Nanobody design against Acetobacteraceae RaiA

The target was the ribosome-associated translation inhibitor RaiA from Acetobacteraceae.

Target sequence: MQPKPPTDGDAASRIIVSGHQVDVGDALRAHATEQLEALGRKYFDKAEDATCTFSRTGKGGFGCTIRVHSGRGLYFDGEAEHAAAPGAFAQALEHVAKQLRRRKRELREDKPVNPTRDGVL

Starting nanobody, numbered sequentially along the chain: EVQLQASGGGLVQAGGSLRLSCAASRSISSFLVMGWYRQAPGKQRELVASIFNDGYIYYPDSVKGRFAISRDNAENTVYLQMNSLKPEDTAVYYCNTVTGPSGSFWGQGTQVTVSS

This is the structural model for those sequences.
Amino acid sequence: MQPKPPTDGDAASRIIVSGHQVDVGDALRAHATEQLEALGRKYFDKAEDATCTFSRTGKGGFGCTIRVHSGRGLYFDGEAEHAAAPGAFAQALEHVAKQLRRRKRELREDKPVNPTRDGVL
Amino acid sequence: EVQLQASGGGLVQAGGSLRLSCAASRSISSFLVMGWYRQAPGKQRELVASIFNDGYIYYPDSVKGRFAISRDNAENTVYLQMNSLKPEDTAVYYCNTVTGPSGSFWGQGTQVTVSS
């Protein structure tokens, strides 16, 4: 029995959410996974890999590091710290989202006048 | 540069209820996440509830089923409904918002005291 190859779209993405000495919990893990899948659907035409790692800052706060690698070989990172893991995730994700918006805008500005689709990451 | 004002604290008997309000100085519709935190004397500040701009809500187990966070974009306000209060819920409660990758803002606290 062979695993089926991933289909195009968010179902094909490989998203890993983990904690380094942090118990992330099922609810936050599921939400982070959903958000990263949605990010991939919005910006990528191919499957992406993403990691989201939570950590403790040693000051009672939390860190979050997000790494996204697109199916076209592009690489985007975001890091943030916050008093709570959900806040750190929100800030880190927005760092990545800003990079993706900038890159997508650059690709659209370079496209020929006769576009058949938006710029692709 | 978001100003947040928390209110609604007070003294209540165990088993009682309170509703906290966090009013923002500008529209909250674009805020990434808003949350309630609490800090008891000698303890670290802890998350109590958060609500994301897409409607996702998170509660730690210590308050799940007893507390409910909600938002009213028209009033630029986030609420925390606290039911079945226990003495261990006694703390100063703070609200926080994350508005962007570098934007995180705190309100001043409101004291909640639950007598046994």
């Amino acid at each position: 029995m062979q695993p089926k190859p991933p289909t195009d779209g968010d179902a094909a993405s490989r998203i890993i959410v983990s904690g380094h000495q942090v118990d992330v919990g099922d609810a936050l893990r599921a939400h982070a996974t959903e958000q990263l899948e949605a990010l991939g659907r919005k910006y990528f035409d191919k499957a992406e890999d993403a990691t989201c790692t939570f950590s403790r800052t040693g000051k009672g706060g939390f860190g979050c590091t997000i790494r996204v690698h697109s199916g076209r070989g592009l690489y985007f990172d975001g890091e943030a710290e916050h008093a709570a893991a959900p806040g750190a995730f929100a800030q880190a994700l927005e760092h990545v989202a800003k990079q993706l918006r900038r890159r997508k805008r650059e690709l659209r500005e370079d496209k020929p006048v006769n576009p058949t689709r938006d710029g692709v990451l | 540069e978001v100003q947040l004002q928390a209110s609604g604290g007070g003294l209540v008997q165990a088993g009682g209820s309170l509703r906290l309000s966090c009013a923002a100085s500008r529209s909250i519709s674009s805020f990434l996440v808003m949350g309630w935190y609490r800090q008891a004397p000698g303890k670290q500040r802890e998350l109590v509830a958060s609500i994301f701009n897409d409607g996702y809500i998170y509660y730690p187990d210590s308050v799940k089923g007893r507390f409910a966070i909600s938002r009213d974009n028209a009033e630029n306000t986030v609420y925390l409904q606290m039911n079945s209060l226990k003495p261990e819920d006694t703390a100063v409660y703070y609200c926080n918002t994350v508005t962007g990758p570098s934007g995180s803002f705190w309100g001043q606290g409101t004291q909640v005291t639950v007598s046994s």

All structures and binding outcomes here were predicted by computation, and none was measured.

For the S104D variant, the predicted binding affinity declined relative to the starting design. S104, in the nanobody's CDR3, had formed a hydrogen bond with target H82, whereas D104 only grazed that histidine. Binder Y56 also lost its hydrogen bond to the backbone of target L28. Aspartate can pair with histidine, but the larger, charged group probably did not fit the geometry that suited a small hydroxyl. The starting design remained the incumbent.

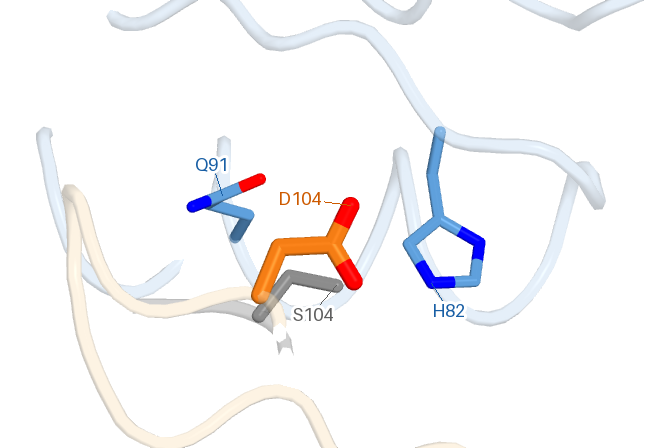
S104D beside target H82 and Q91, with the old side chain in gray, the new one in orange and target residues in blue. The close-ups each come from a single predicted structure, whose polar contacts are dashed; the text follows the consensus of the predictions, so the two can differ.

Y56K with P101K was predicted to be unfavorable. In CDR2, Y56 had rested on target H31 and hydrogen-bonded to the backbone of A27 and L28. K56 kept the H31 contact and exchanged those bonds for a salt bridge with target E34. In CDR3, P101 had lain against target E94 and H95, its backbone hydrogen-bonded to Q91 and H95, but K101 merely brushed target K98. Binder Y37 gained packing on target H82 and binder G100 a backbone bond to K98, while S104 lost its bond to H82. The new contacts apparently did not repay the losses, though the cost could not be divided between the two lysines.

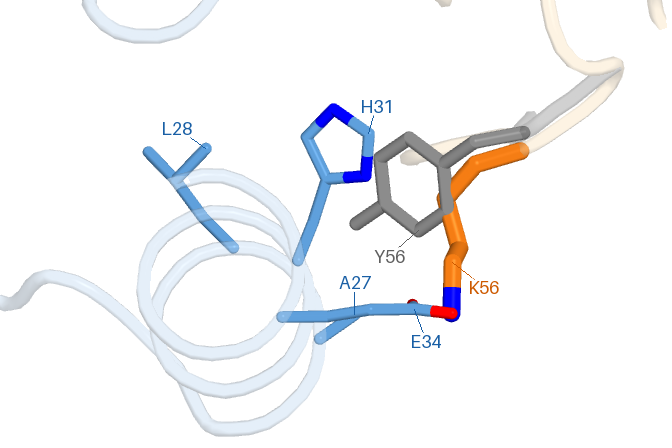
Y56K with target A27, L28, H31 and E34.

The call for S104A was that predicted binding fell sharply. Alanine removed only the hydroxyl that had bonded to target H82, yet the complex could no longer be modelled reliably. Together with S104D, this suggested that the position needed a small side chain able to form that hydrogen bond.

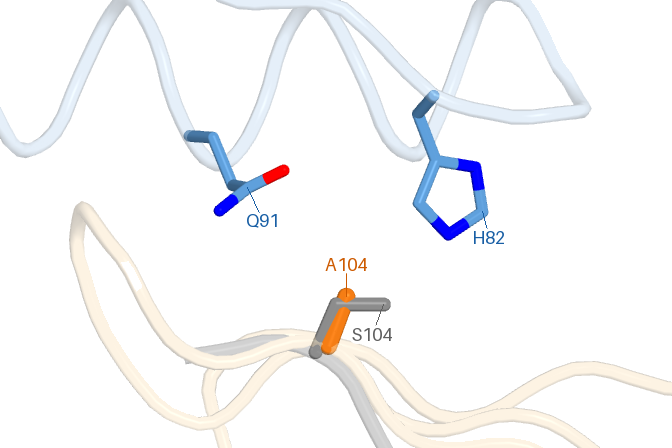
S104A with target H82 and Q91.

For the F52H and G100L variant, computed affinity dropped steeply. F52 in CDR2 had packed against target H31 and P86, and G100 in CDR3 had sat at the edge of contact with target Q91 and E94. The variant had no dependable binding pose. Histidine is more polar than phenylalanine and leucine adds bulk where glycine had none, so either could have been responsible.

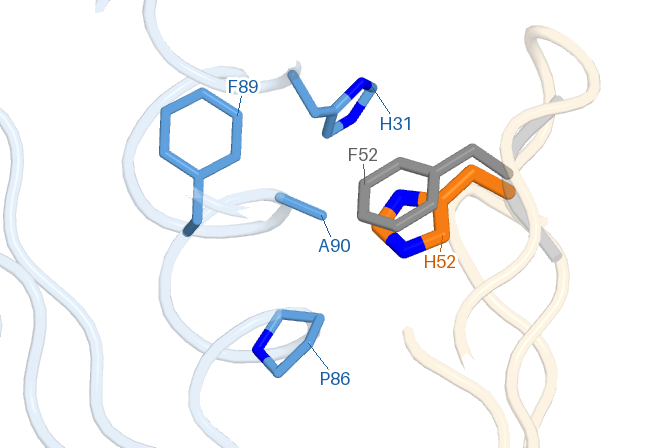
F52H with target H31, P86, F89 and A90.

V33I with G103S came out favorable in the prediction. V33 in CDR1 had packed only on target A90, while I33, one carbon larger, also reached P86 and G87. S103 in CDR3 made only marginal contact with target Q91, as the glycine had. Fuller coverage of a nonpolar helical patch was a plausible explanation, although neither substitution was tried alone. The bond from binder Y56 to target L28 disappeared here too, so it seemed dispensable. This variant became the incumbent, carrying both substitutions forward.

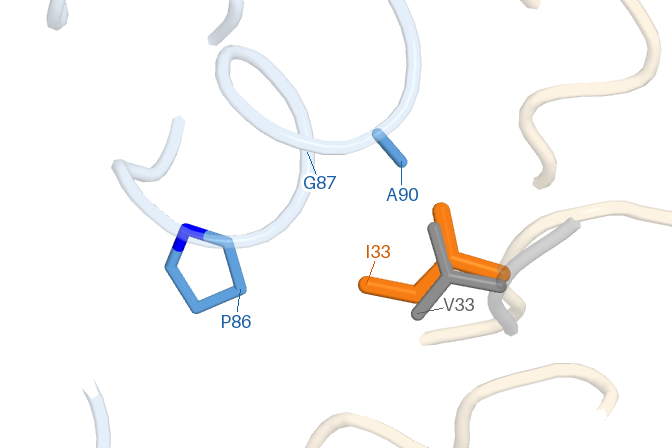
V33I with target P86, G87 and A90.

Predicted binding was far down for I33H with F52Q. I33 had covered target P86, G87 and A90, and F52 had covered H31 and P86. With both replaced, no credible pose emerged. Polar groups are costly to bury without hydrogen-bonding partners, which may explain why this pair did not suit the largely nonpolar surface around P86.

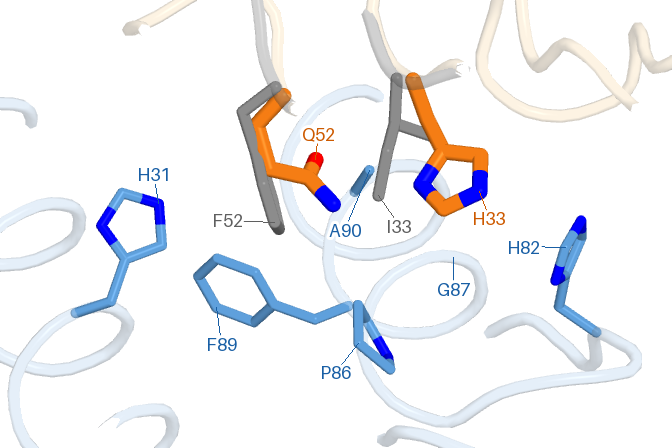
F52Q and I33H, with the variant laid onto the earlier design's pose, near target H31, H82, P86, G87, F89 and A90.

For the P101Q variant, the modelled affinity declined greatly. In the incumbent, P101 packed on target E94, H95 and K98 and made backbone hydrogen bonds to Q91 and H95. Q101 held no consistent contact with the target. Proline restricts the backbone, and it probably kept CDR3 in a shape that presented those bonds to the helix, something a flexible glutamine would do less well.

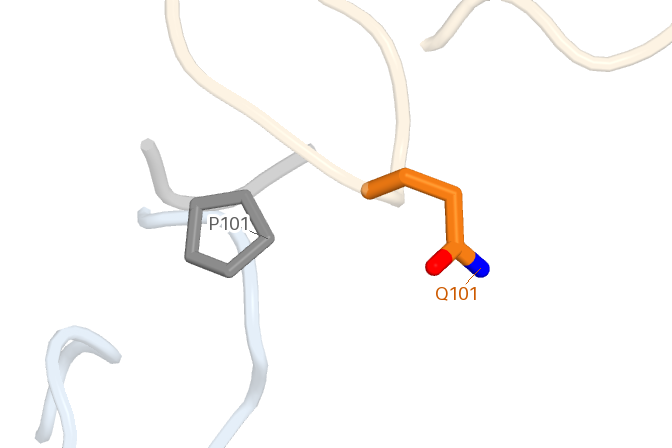
P101Q, with the old binder laid onto the new pose and no target residue near enough to be drawn.

I33L was computed to be favorable. Isoleucine had touched target P86, G87 and A90, and leucine kept P86 and A90 but gave up G87, so the contacts alone did not explain the gain. The two residues are the same size, but leucine branches farther from the backbone and may have settled more comfortably on the patch. The variant became the incumbent, with L33 and S103.

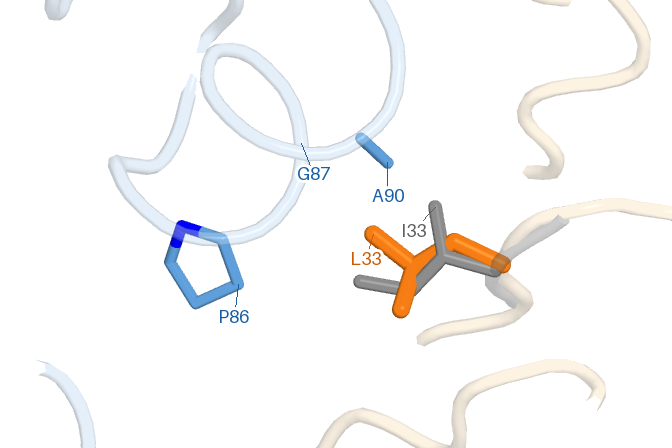
I33L with target P86, G87 and A90.

For P101E, the call was a large fall in predicted binding. The proline's packing on target E94 and H95 and its backbone bonds to Q91 and H95 gave way to a glancing contact with K98. Binder S102 picked up hydrogen bonds to Q91 and H95, while binder G100 lost a backbone bond to Q91 that it made in the incumbent. The loop seemed to have shifted. Since lysine and neutral glutamine had also lost the proline's contacts, the missing ring was a likelier cause than the charge.

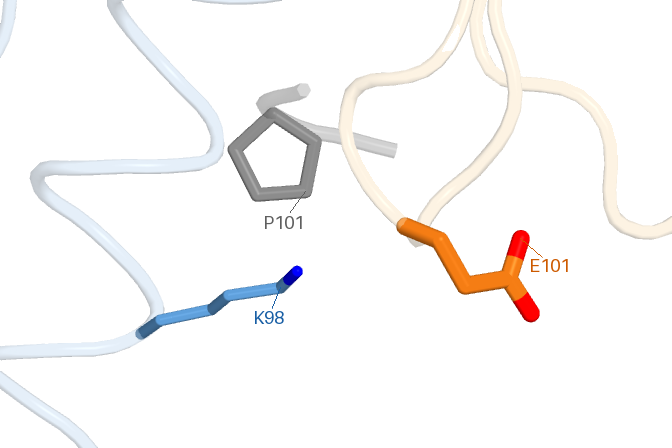
P101E near target K98, with the old binder laid onto the new pose.

For the L33I and Y56L variant, the expected affinity declined. I33 regained contact with target G87 alongside P86 and A90. L56 still packed on target H31 but had no hydroxyl to bond with the backbone of A27. Binder F52 also lost its packing on target F89, and G100 its bond to Q91. Because L33I undid the preceding gain, it could have accounted for the decline, leaving the effect of Y56L uncertain.

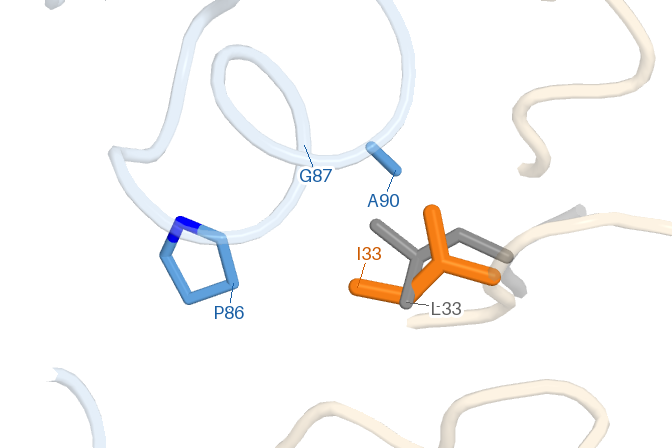
L33I with target P86, G87 and A90.

G100N was strongly unfavorable in the prediction. G100 had hydrogen-bonded to target Q91 through its backbone, and with asparagine there the nanobody could not be placed with confidence. Glycine permits tight turns and close approach, so a side chain may have crowded the loop or changed its shape. That would also fit the earlier variant containing G100L.

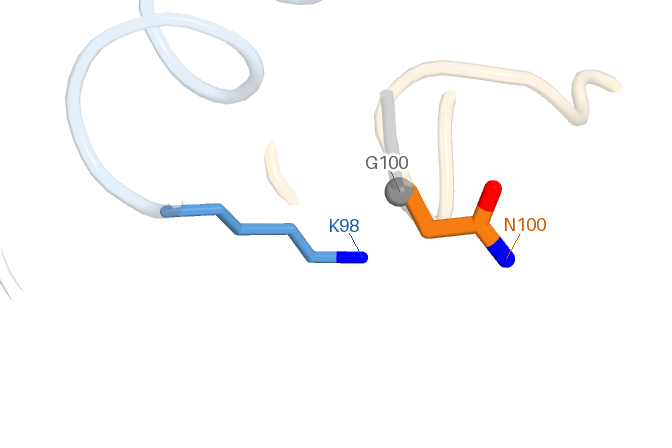
G100N near target K98.

Modelled binding was well down for Y58D with P101L, a large loss. Y58 in CDR2 had packed on target P86, whereas D58 only skimmed A27, L28 and P86. L101 preserved much of the proline's role, packing on target E94, H95 and K98 and keeping the backbone bond to Q91, though not the one to H95. Binder Y56 gained packing on target A27. A carboxylate beside nonpolar residues and a less constrained CDR3 were both plausible costs, and this variant did not separate them.

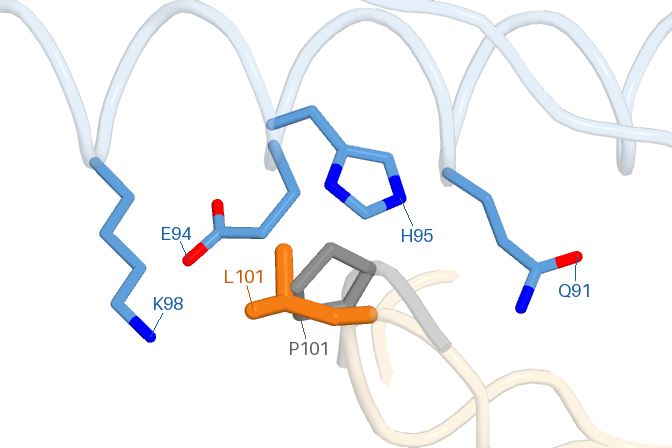
P101L with target Q91, E94, H95 and K98.

For the L33V and F52L variant, predicted affinity declined markedly. L33 had packed on target P86 and A90, but V33 scarcely reached H82, G87 and A90. L52 packed on P86 and A90 while losing the phenylalanine's contacts with H31 and F89. Binder Y56 lost its bond to target A27, and both V98 and S104 lost their contacts with target H82. Shrinking two neighboring hydrophobic side chains probably left the center underfilled and unsettled the surrounding contacts.

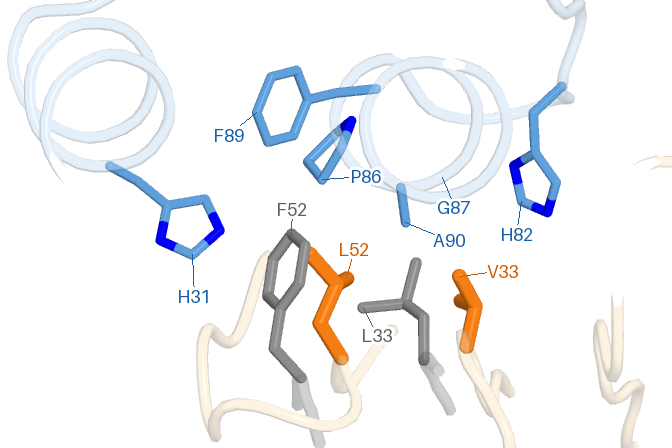
F52L and L33V with target H31, H82, P86, G87, F89 and A90.

S102I was predicted to be unfavorable. At this CDR3 position, serine and isoleucine alike made only faint contact with target Q91 and H95, so the contacts offered no explanation. The branched hydrophobic side chain may have strained the loop without gaining any packing in return.

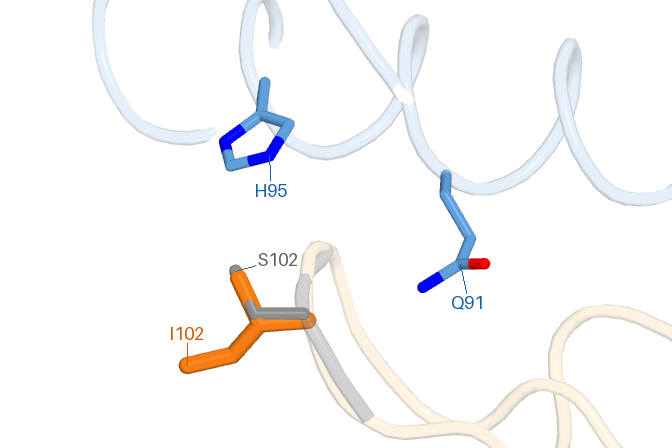
S102I with target Q91 and H95.

The call for F52V with S104T was a steep drop in computed binding. F52 had spanned target H31, P86 and F89, and S104 had bonded to H82, but the variant yielded no trustworthy pose. Valine lacks the reach of an aromatic ring, and threonine keeps the hydroxyl but adds a methyl that might misalign it. Neither could be blamed individually.

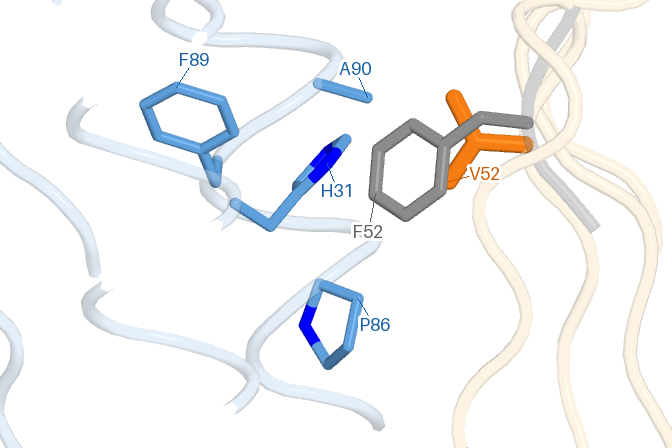
F52V with target H31, P86, F89 and A90.

For the Y58I variant, the predicted affinity improved. Tyrosine had packed only on target P86, while isoleucine packed on A27, L28 and P86, and binder Y56 gained packing on A27. A compact aliphatic side chain appeared to fit between these nonpolar residues better than a flat ring did, consistent with the weak contacts of aspartate at the same position. The variant became the incumbent, adding I58 to L33 and S103.

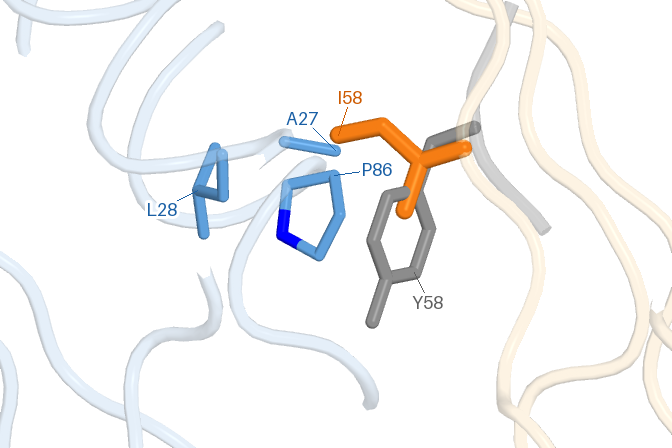
Y58I with target A27, L28 and P86.

S102Y had essentially no effect on predicted binding. S102 had been on the fringe of target Q91 and H95, and Y102 packed against H95. The added contact brought no clear benefit, perhaps because it lay at the rim of the interface, and the incumbent was kept.

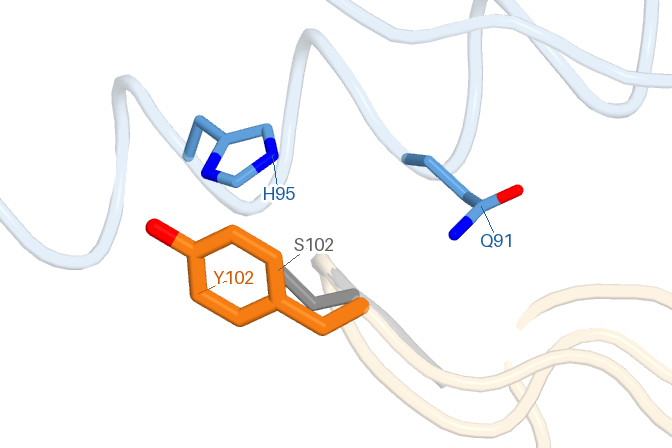
S102Y with target Q91 and H95.

The best design overall was the Y58I variant, which differed from the start by V33L, Y58I and G103S. It was predicted to bind far better than the starting nanobody, and its interface was modelled with confidence.

Its sequence was: EVQLQASGGGLVQAGGSLRLSCAASRSISSFLLMGWYRQAPGKQRELVASIFNDGYIIYPDSVKGRFAISRDNAENTVYLQMNSLKPEDTAVYYCNTVTGPSSSFWGQGTQVTVSS

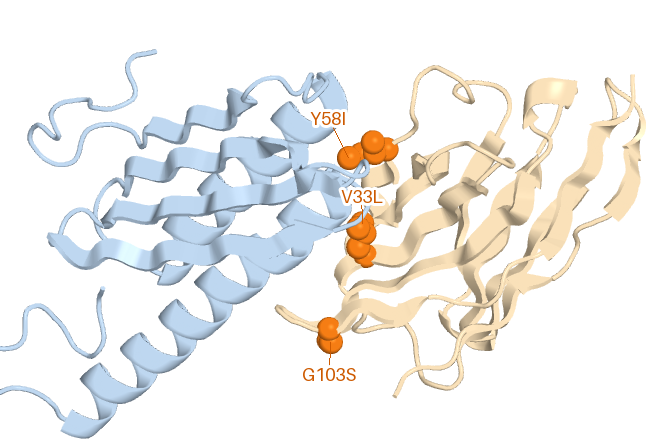
The final complex, with the target in pale blue, the nanobody in pale orange and the side chains that differ from the start as orange spheres.

The predictions favored a well-filled hydrophobic center around target P86. Leucine suited binder position 33, against P86 and A90, and isoleucine suited position 58, against A27, L28 and P86. Binder F52 spanned target H31, P86 and F89, and every variant that replaced it fared far worse, although each carried a second substitution. At the edge, binder Y56 combined packing on target A27 and H31 with a hydrogen bond to the A27 backbone. Binder L32, Y37, L47, D54, N96, V98 and W106 also contacted the target but were never varied.

In CDR3, the predictions favored glycine at 100 and proline at 101, along the target helix bearing Q91, E94, H95 and K98, and serine at 104 to bond with target H82. Position 102 tolerated tyrosine but did worse with isoleucine, and the contribution of S103 was never isolated. The changes that the predictions argued against were polar or charged side chains in the hydrophobic center, shrinking positions 33 and 52 together, and replacing G100, P101 or S104.